The target is a PEP-CTERM protein-sorting domain-containing protein from the Telluria group, possibly just one domain of it, and the binder is a 92-residue helical minibinder.

Target sequence: MQAPILRRALLGAALLAGLAQQAGATITTFTGDTTGGPTWDRIDEDPGNWSFTPPVPDVTYRAYDVNALEYLDDINFATTCAFDCSMFIYTGAFDPANPTANFLFADSYAATNGAVFFHGPLEVGHYTILVTGEDATTSGFFSTTVSAIGAYEISPLNPVPEPAAWLMLGAGLAGLGVAARRRPAASLHTAD

Starting design: NKKMSDKEMGLALVANAIEKLQTHPEVEKSDEELEEIKEELEDKVEEAVENGKPPSLNFLMSGPKGKEIYKEYKEIMFEEDAKLLAMEEARQ

This is the structural model for those sequences.
Amino acid sequence: MQAPILRRALLGAALLAGLAQQAGATITTFTGDTTGGPTWDRIDEDPGNWSFTPPVPDVTYRAYDVNALEYLDDINFATTCAFDCSMFIYTGAFDPANPTANFLFADSYAATNGAVFFHGPLEVGHYTILVTGEDATTSGFFSTTVSAIGAYEISPLNPVPEPAAWLMLGAGLAGLGVAARRRPAASLHTAD
Amino acid sequence: NKKMSDKEMGLALVANAIEKLQTHPEVEKSDEELEEIKEELEDKVEEAVENGKPPSLNFLMSGPKGKEIYKEYKEIMFEEDAKLLAMEEARQ
């Protein structure tokens, strides 16, 4: 990370911190580790390259369900990693056998100097956030911060947890602890 | 209260991105330049819908003007996210 960018970020953060607190955004942070996760044949992050670039085999990932309980006008997903990572977003479920189906967005470390992120609207419904590496030898710890005005829920596992998944369930319970902000969900955002 | 169509979602995504560029003090593009860029992105929304592709920012900014603002857009969003992450860490 370049020092001039860091200094500008710190000065701007003081200003934006005041604005963000006044705007009422709900912020949820969760962490995980893609090491030892399930694998997929990783597609290129740019759909324009899918016909030219073959998938990279045996890349590990972790997946999170995001349930938008109302239309979210501008959700922000910011992921930082201890490795060369990528973040993929799917509408609905992620199917590793059909990794181009329901593709919504992807970002990779090569484009952003150490962070991957999404900004934009999300319709009511379920989405899958996938944190993954650039290739089969790339895995590690990550942290994702989600920010949006409106109601949403995050679960770090698909809905069938198993005993070996207690560590991931623990991370999901930490995320669900932040989702105790479901009290805003009792007012279901009426923007729709 | 109907869900937005793919076209409406794509246009909302374009509007969001252009607004962030319009309001950022370090972006030195004129309103006219941003309008030309916006028109290209909107054409890409129609292309995505016609081809059955989701209107992702990656695709919407894949044309020549979009690629130019995609880098600038990502730098602005990275700056905003770095501030958010630093603020969250400072609260610890």

The binder's fourth helix lies across the target's strands. There, binder Lys74, Met77, Phe78 and Asp81 gather around target Phe117, and Asp81 hydrogen-bonds to target Asn76 and His119. From the first helix, binder Asn16 and Lys20 engage target Asp74, while loop residues Pro54 and Ser56 rest on target Phe103. All structures and binding changes here are computed, and none has been confirmed by measurement.

## Trial 1: D81E + E88Y

Both changes are in the fourth helix. Binder Asp81, besides its hydrogen bonds, packs against target Ala78 and Phe117, whereas Glu88 only grazes target Ile27 and Thr29. One would expect this variant to bind much more weakly than the starting design. It has no reliable modeled placement, and this trial alone cannot separate the two changes.

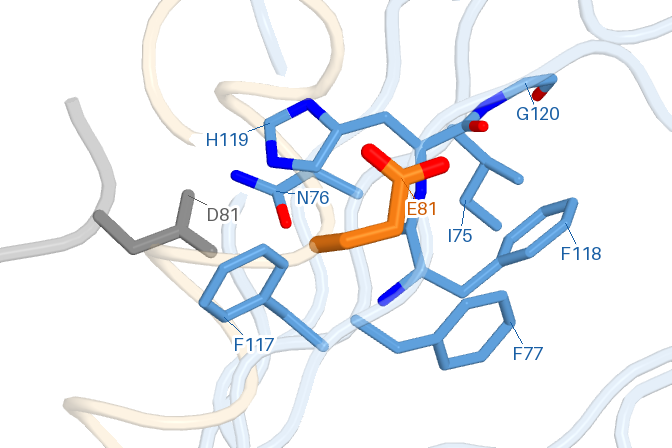
D81E laid onto the earlier pose near target Asn76, Phe117 and His119, with the old side chain gray, the new one orange and target residues blue. Dashes in these pictures mark polar contacts in a single prediction; the discussion ignores those that don't recur across predictions.

## Trial 2: D81E

D81E alone lengthens the side chain that bonds to target Asn76 and His119, keeping its charge. The variant is predicted to be a weaker binder than the starting design, again without a trustworthy pose. The extra methylene may push the carboxylate past its partners. The loss is smaller than in trial 1, suggesting that E88Y adds harm there.

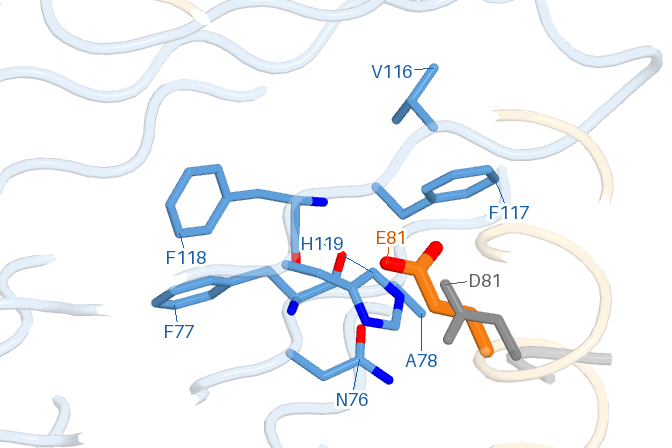
D81E laid onto the earlier pose, beside target Asn76, Ala78, Phe117 and His119.

## Trial 3: K20E

This change reverses the charge of binder Lys20, which forms a first-helix salt bridge with target Asp74. K20E probably makes no difference to predicted binding, and the starting design stays. Glu20 settles against target His119 as the binder shifts. Binder Met9 and Leu13 gain target Phe118 and Phe105, while Asp81 loses its hydrogen bonds. These gains and losses may cancel, so the salt bridge looks dispensable.

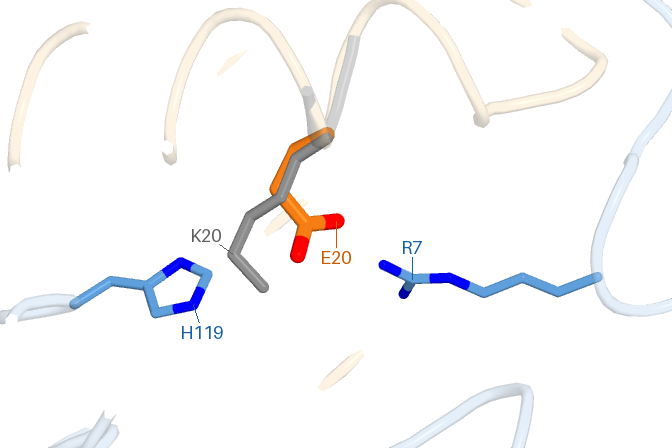
K20E with the old binder laid onto the new pose, showing target Arg7 and His119.

## Trial 4: A12K

Binder Ala12, in the first helix, only just reaches target Pro121. The modeled complex suggests that A12K tightens binding, and it becomes the best design so far. Lys12 packs against target Tyr71 and Pro121, its long hydrocarbon stem probably spanning a gap that alanine leaves open. The binder also moves: its Glu47 and Lys53 meet target Trp50 and its Ser56 hydrogen-bonds to target Glu45, although Met4 leaves target Tyr71.

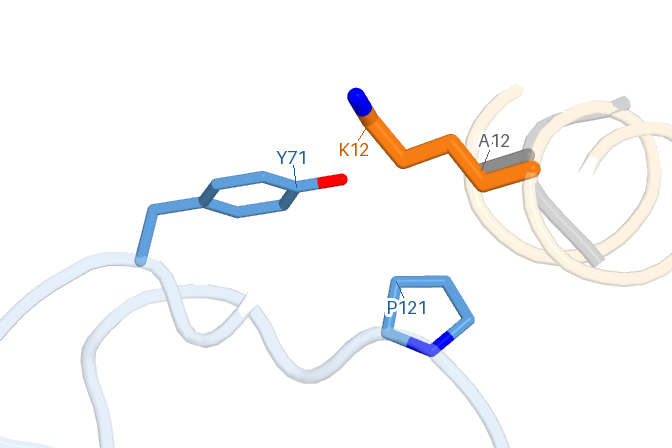
A12K with the old binder laid onto the new pose, next to target Tyr71 and Pro121.

## Trial 5: Y73F

Y73F removes the hydroxyl from binder Tyr73, a fourth-helix residue that brushes target His119. After this change, the binder is expected to hold the target far more loosely than the best design so far does. No dependable pose emerges. The hydroxyl may serve a polar role near the histidine, but such slight contact does not explain so large a loss.

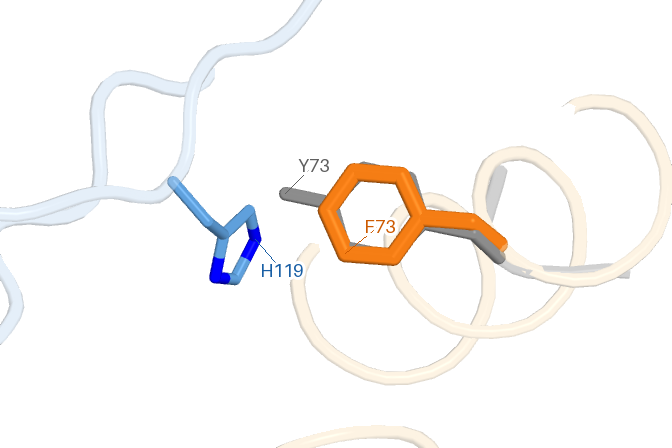
Y73F laid onto the earlier pose, beside target His119.

## Trial 6: N16L + M77F

Binder Asn16 hydrogen-bonds to target Asp74, and Met77 lies against target Phe117 and His119. In the model, N16L + M77F appears to impair binding severely, leaving the binder's position uncertain. Branched leucine or rigid phenylalanine might fit poorly where the original residues fit well, but neither is tested alone.

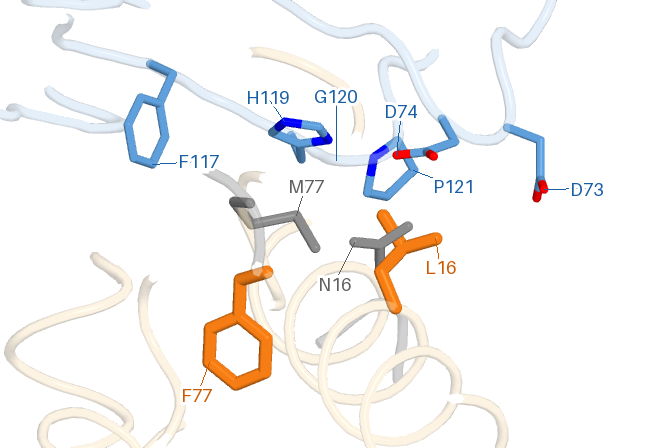
N16L + M77F laid onto the earlier pose, among target Asp74, Phe117, His119 and Pro121.

## Trial 7: K12R

K12R keeps the positive charge of binder Lys12, which rests on target Tyr71 and Pro121. One would expect the variant to bind far more weakly than the best design so far. The model cannot place it with confidence. Since lysine outperforms both alanine and arginine, the site probably rewards reach but accommodates a broad guanidinium group poorly.

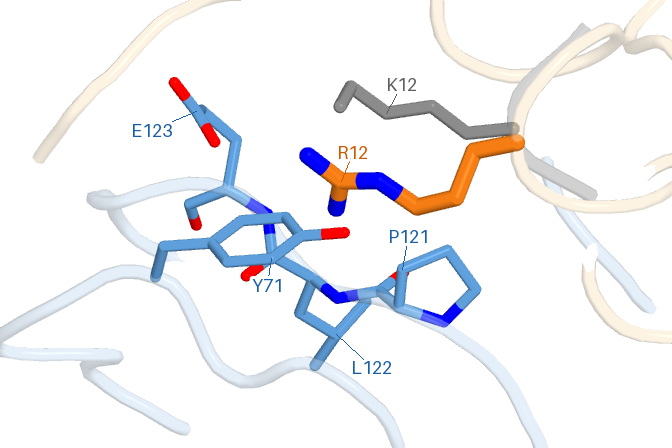
K12R laid onto the earlier pose, near target Tyr71, Pro121 and Glu123.

## Trial 8: N16M + N58S

Binder Asn16 still hydrogen-bonds to target Asp74, while Asn58, in the third helix, now packs against target Pro47. This variant is predicted to be a much stronger binder than the best design so far, and both changes are carried forward.

Met16 lies along target Asp74, His119 and Gly120, and Ser58 hydrogen-bonds to target Glu45 and the backbone of Ala106. The pose adjusts, bringing binder Tyr70 and Tyr73 onto target Phe117. Flexible methionine may follow this surface well, and small serine may allow a closer approach, though their contributions cannot be separated. The Asn16 hydrogen bond is apparently not essential, so its removal alone is unlikely to explain trial 6.

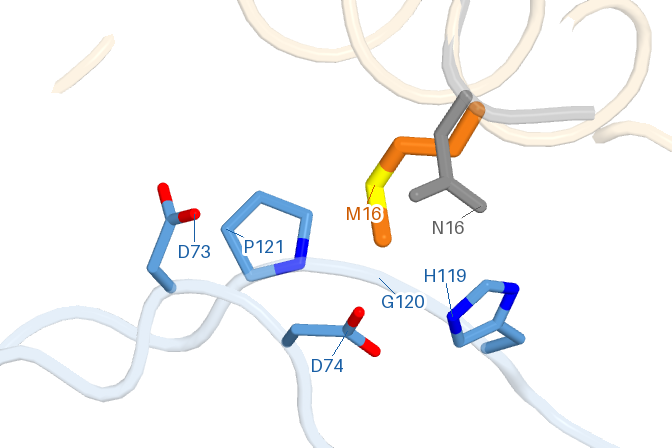
N16M with the old binder laid onto the new pose, alongside target Asp74, His119 and Gly120.

## Trial 9: K71L + D81N

In the fourth helix, binder Lys71 has no persistent target contact, and Asp81 now packs against target Ala78 and Thr145. K71L + D81N probably improves binding, according to the model, and becomes the best design so far.

Leu71 also stays clear of the target. Asn81 packs against target Ile27 and Thr145 and hydrogen-bonds to the side chains of Asn76, Thr145 and Ser147 and the backbone of the first two. Unlike glutamate, asparagine keeps aspartate's length, and its amide can donate hydrogen bonds as well as accept them. That makes it the likelier contributor, although it is not isolated. The gain comes despite binder Lys74 losing its salt bridge to target Asp107.

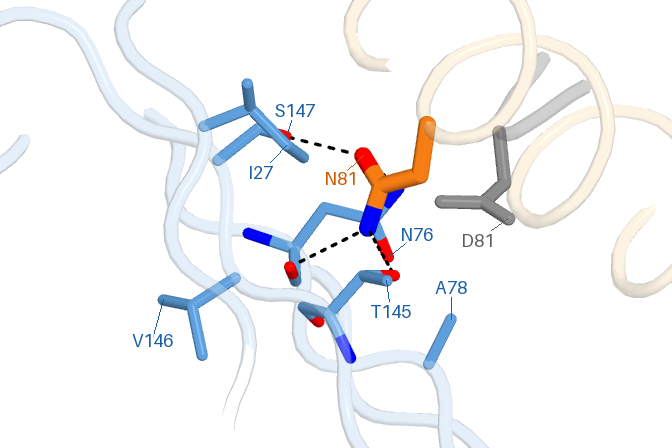
D81N among target Ile27, Asn76, Thr145 and Ser147.

## Trial 10: N51V

Binder Asn51, in the second helix, packs against target Trp50. The modeled complex suggests that N51V loosens binding greatly relative to the best design so far. Val51 makes no lasting contact, and as the binder shifts, its Lys53 also leaves Trp50. Valine's branching close to the backbone may suit neither this helix nor the approach to the indole ring.

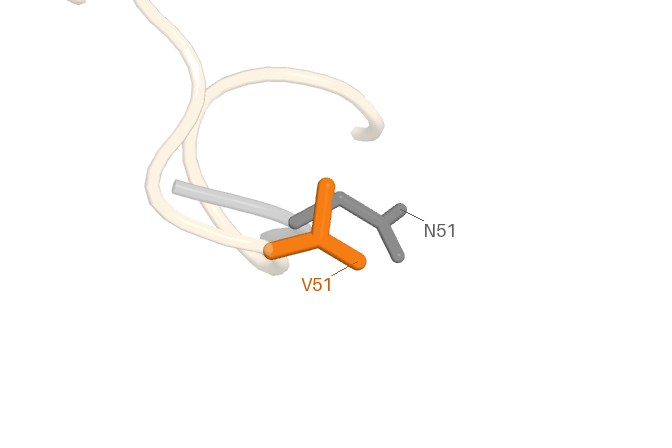
N51V with the old binder laid onto the new pose, with no target residue close enough to draw.

## Trial 11: Q22N + P54A

Binder Gln22, in the first helix, makes no consistent target contact, while Pro54 sits in a loop against target Phe103. After these changes, the binder is predicted to hold on more loosely than the best design so far does. Asn22 remains off the target and Ala54 still touches Phe103, but binder Glu47 and Asn51 lose target Trp50, and Ser56 loses its bond to target Glu45. Proline may brace this loop, though Q22N could also contribute.

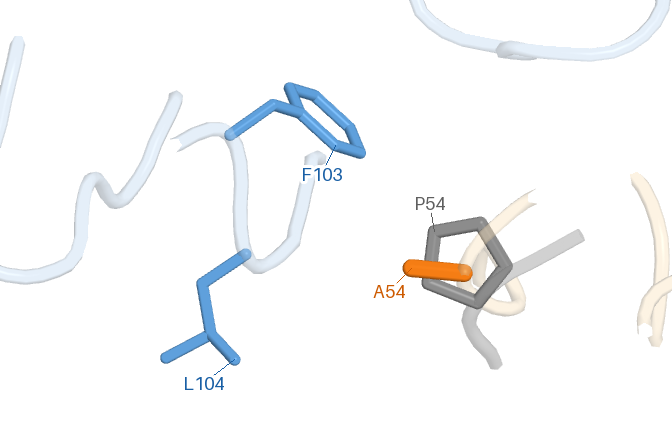
P54A beside target Phe103 and Leu104.

## Trial 12: F59M + Y70F

Binder Phe59, in the third helix, packs against target Pro47 and Trp50. Tyr70, in the fourth, hydrogen-bonds to target Asp107 and also touches Tyr109 and Phe117. Together the changes appear to impair predicted binding sharply. In the shifted pose, Met59 merely skims target Asp46, and Phe70 has no sustained contact. Losing the ring at 59, the hydroxyl at 70, or both could be responsible.

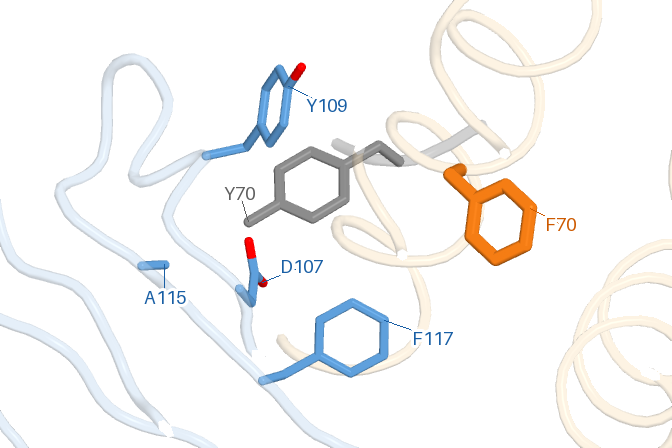
Y70F near target Asp107, Tyr109 and Phe117.

## Trial 13: L85Y

Binder Leu85, late in the fourth helix, rests on target Ile27 and Thr145. One would expect L85Y to bind much more weakly than the best design so far. Tyr85 hydrogen-bonds to the backbone of target Ala78 and packs against Ala78, Thr80 and Thr145. However, the binder moves, and its Glu47, Asn51 and Lys53 all leave target Trp50. The larger ring seems to gain local contacts at the expense of distant ones.

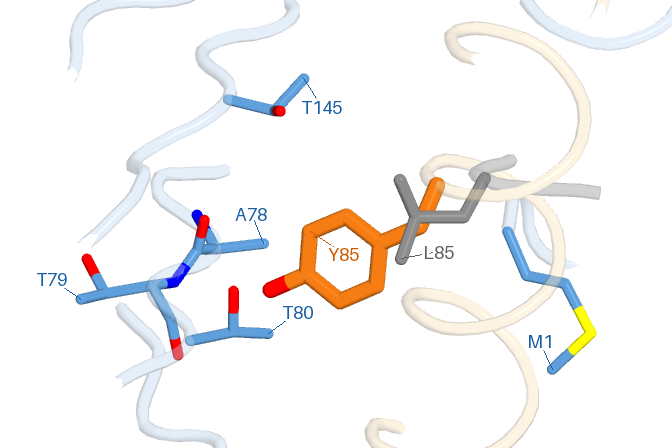
L85Y with the old binder laid onto the new pose, near target Ala78, Thr80 and Thr145.

## Trial 14: F78Y

F78Y adds a hydroxyl to binder Phe78, whose ring lies against target Ala78, Thr79, Thr80, Ala115 and Val116. The variant is computed to be a far weaker binder than the best design so far. Tyr78 retains only Ala115, and the pose shifts, drawing binder Leu57 off target Phe105 and Asp107. This close-fitting patch probably has no room for the hydroxyl.

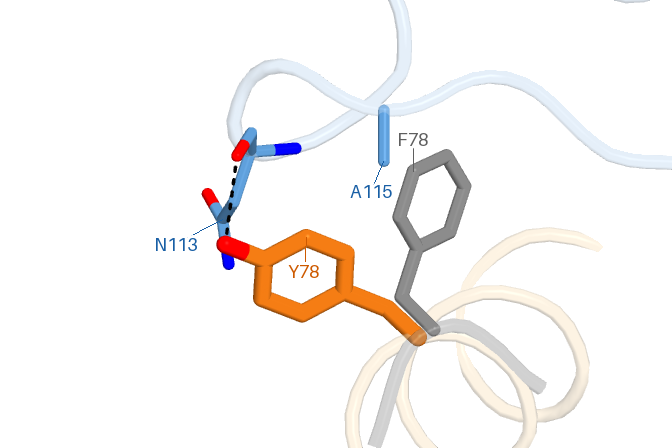
F78Y with the old binder laid onto the new pose, beside target Asn113 and Ala115.

## Trial 15: L57V + L85D

Binder Leu57, in the third helix, packs against target Phe105, Asp107 and Phe117, while Leu85 covers target Ile27 and Thr145. The model indicates that L57V + L85D probably impairs binding substantially. Val57 reaches only Phe105, and Asp85 hydrogen-bonds to Thr145 but gives up Ile27. The binder shifts, and its Glu47 and Asn51 leave target Trp50. Reduced nonpolar packing at either position is a plausible cause.

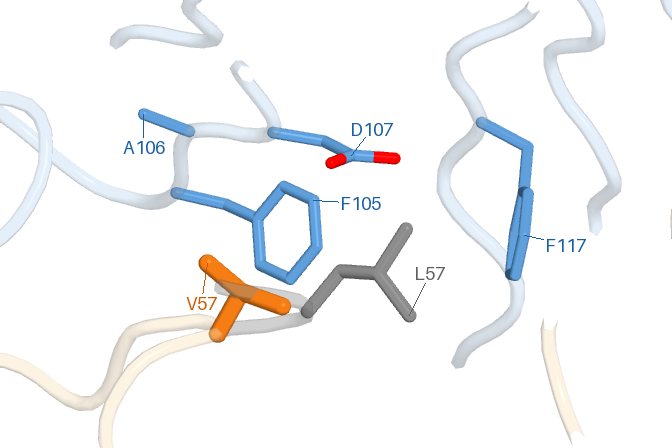
L57V near target Phe105, Asp107 and Phe117.

## The final design and what the target wants

The overall best is the trial 9 design, carrying A12K + N16M + N58S + K71L + D81N. It has a confidently modeled interface and is predicted to bind far more strongly than the starting design.

Final design: NKKMSDKEMGLKLVAMAIEKLQTHPEVEKSDEELEEIKEELEDKVEEAVENGKPPSLSFLMSGPKGKEIYLEYKEIMFEENAKLLAMEEARQ

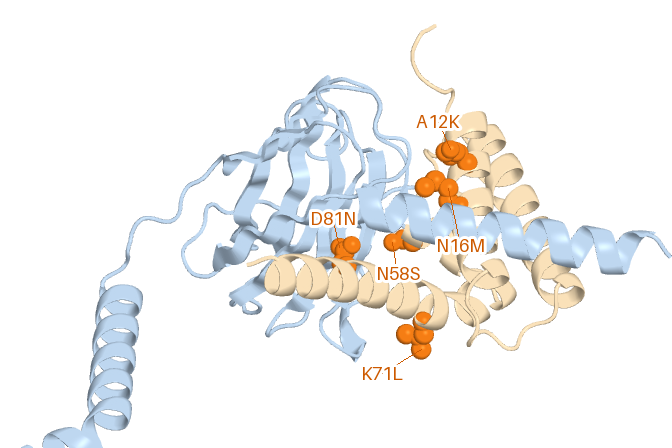
The whole final complex, with the target pale blue, the binder pale orange and side chains that differ from the start as orange spheres.

The predictions favor a fourth helix fitted closely to the target's strands. Binder Tyr70, Tyr73 and Met77 surround target Phe117, with the tyrosines hydrogen-bonding to Asp107 and His119, respectively. Binder position 78 suits an unsubstituted phenyl ring, 81 a short polar side chain such as asparagine, and 85 a leucine against target Ile27.

In the first helix, they favor long, slender side chains: Lys12 beside target Pro121, where it forms a salt bridge with Asp73 in the final model, and Met16 over target His119. Binder Asn51, Lys53 and Phe59 cover target Trp50, while Pro54 and Leu57 meet target Phe103 and Phe105. Support for Met16, Pro54, Leu57, Ser58, Phe59, Tyr70, Leu71, Met77 and Asn81 comes from paired changes, so their individual importance is less certain.

The predictions argue against arginine at binder position 12, valine at 51, phenylalanine at 73, glutamate at 81, and tyrosine at 78 or 85. Shifts that pull the binder off target Trp50 repeatedly accompany weaker modeled binding, whereas the starting salt bridges to target Asp74 and Asp107 appear expendable.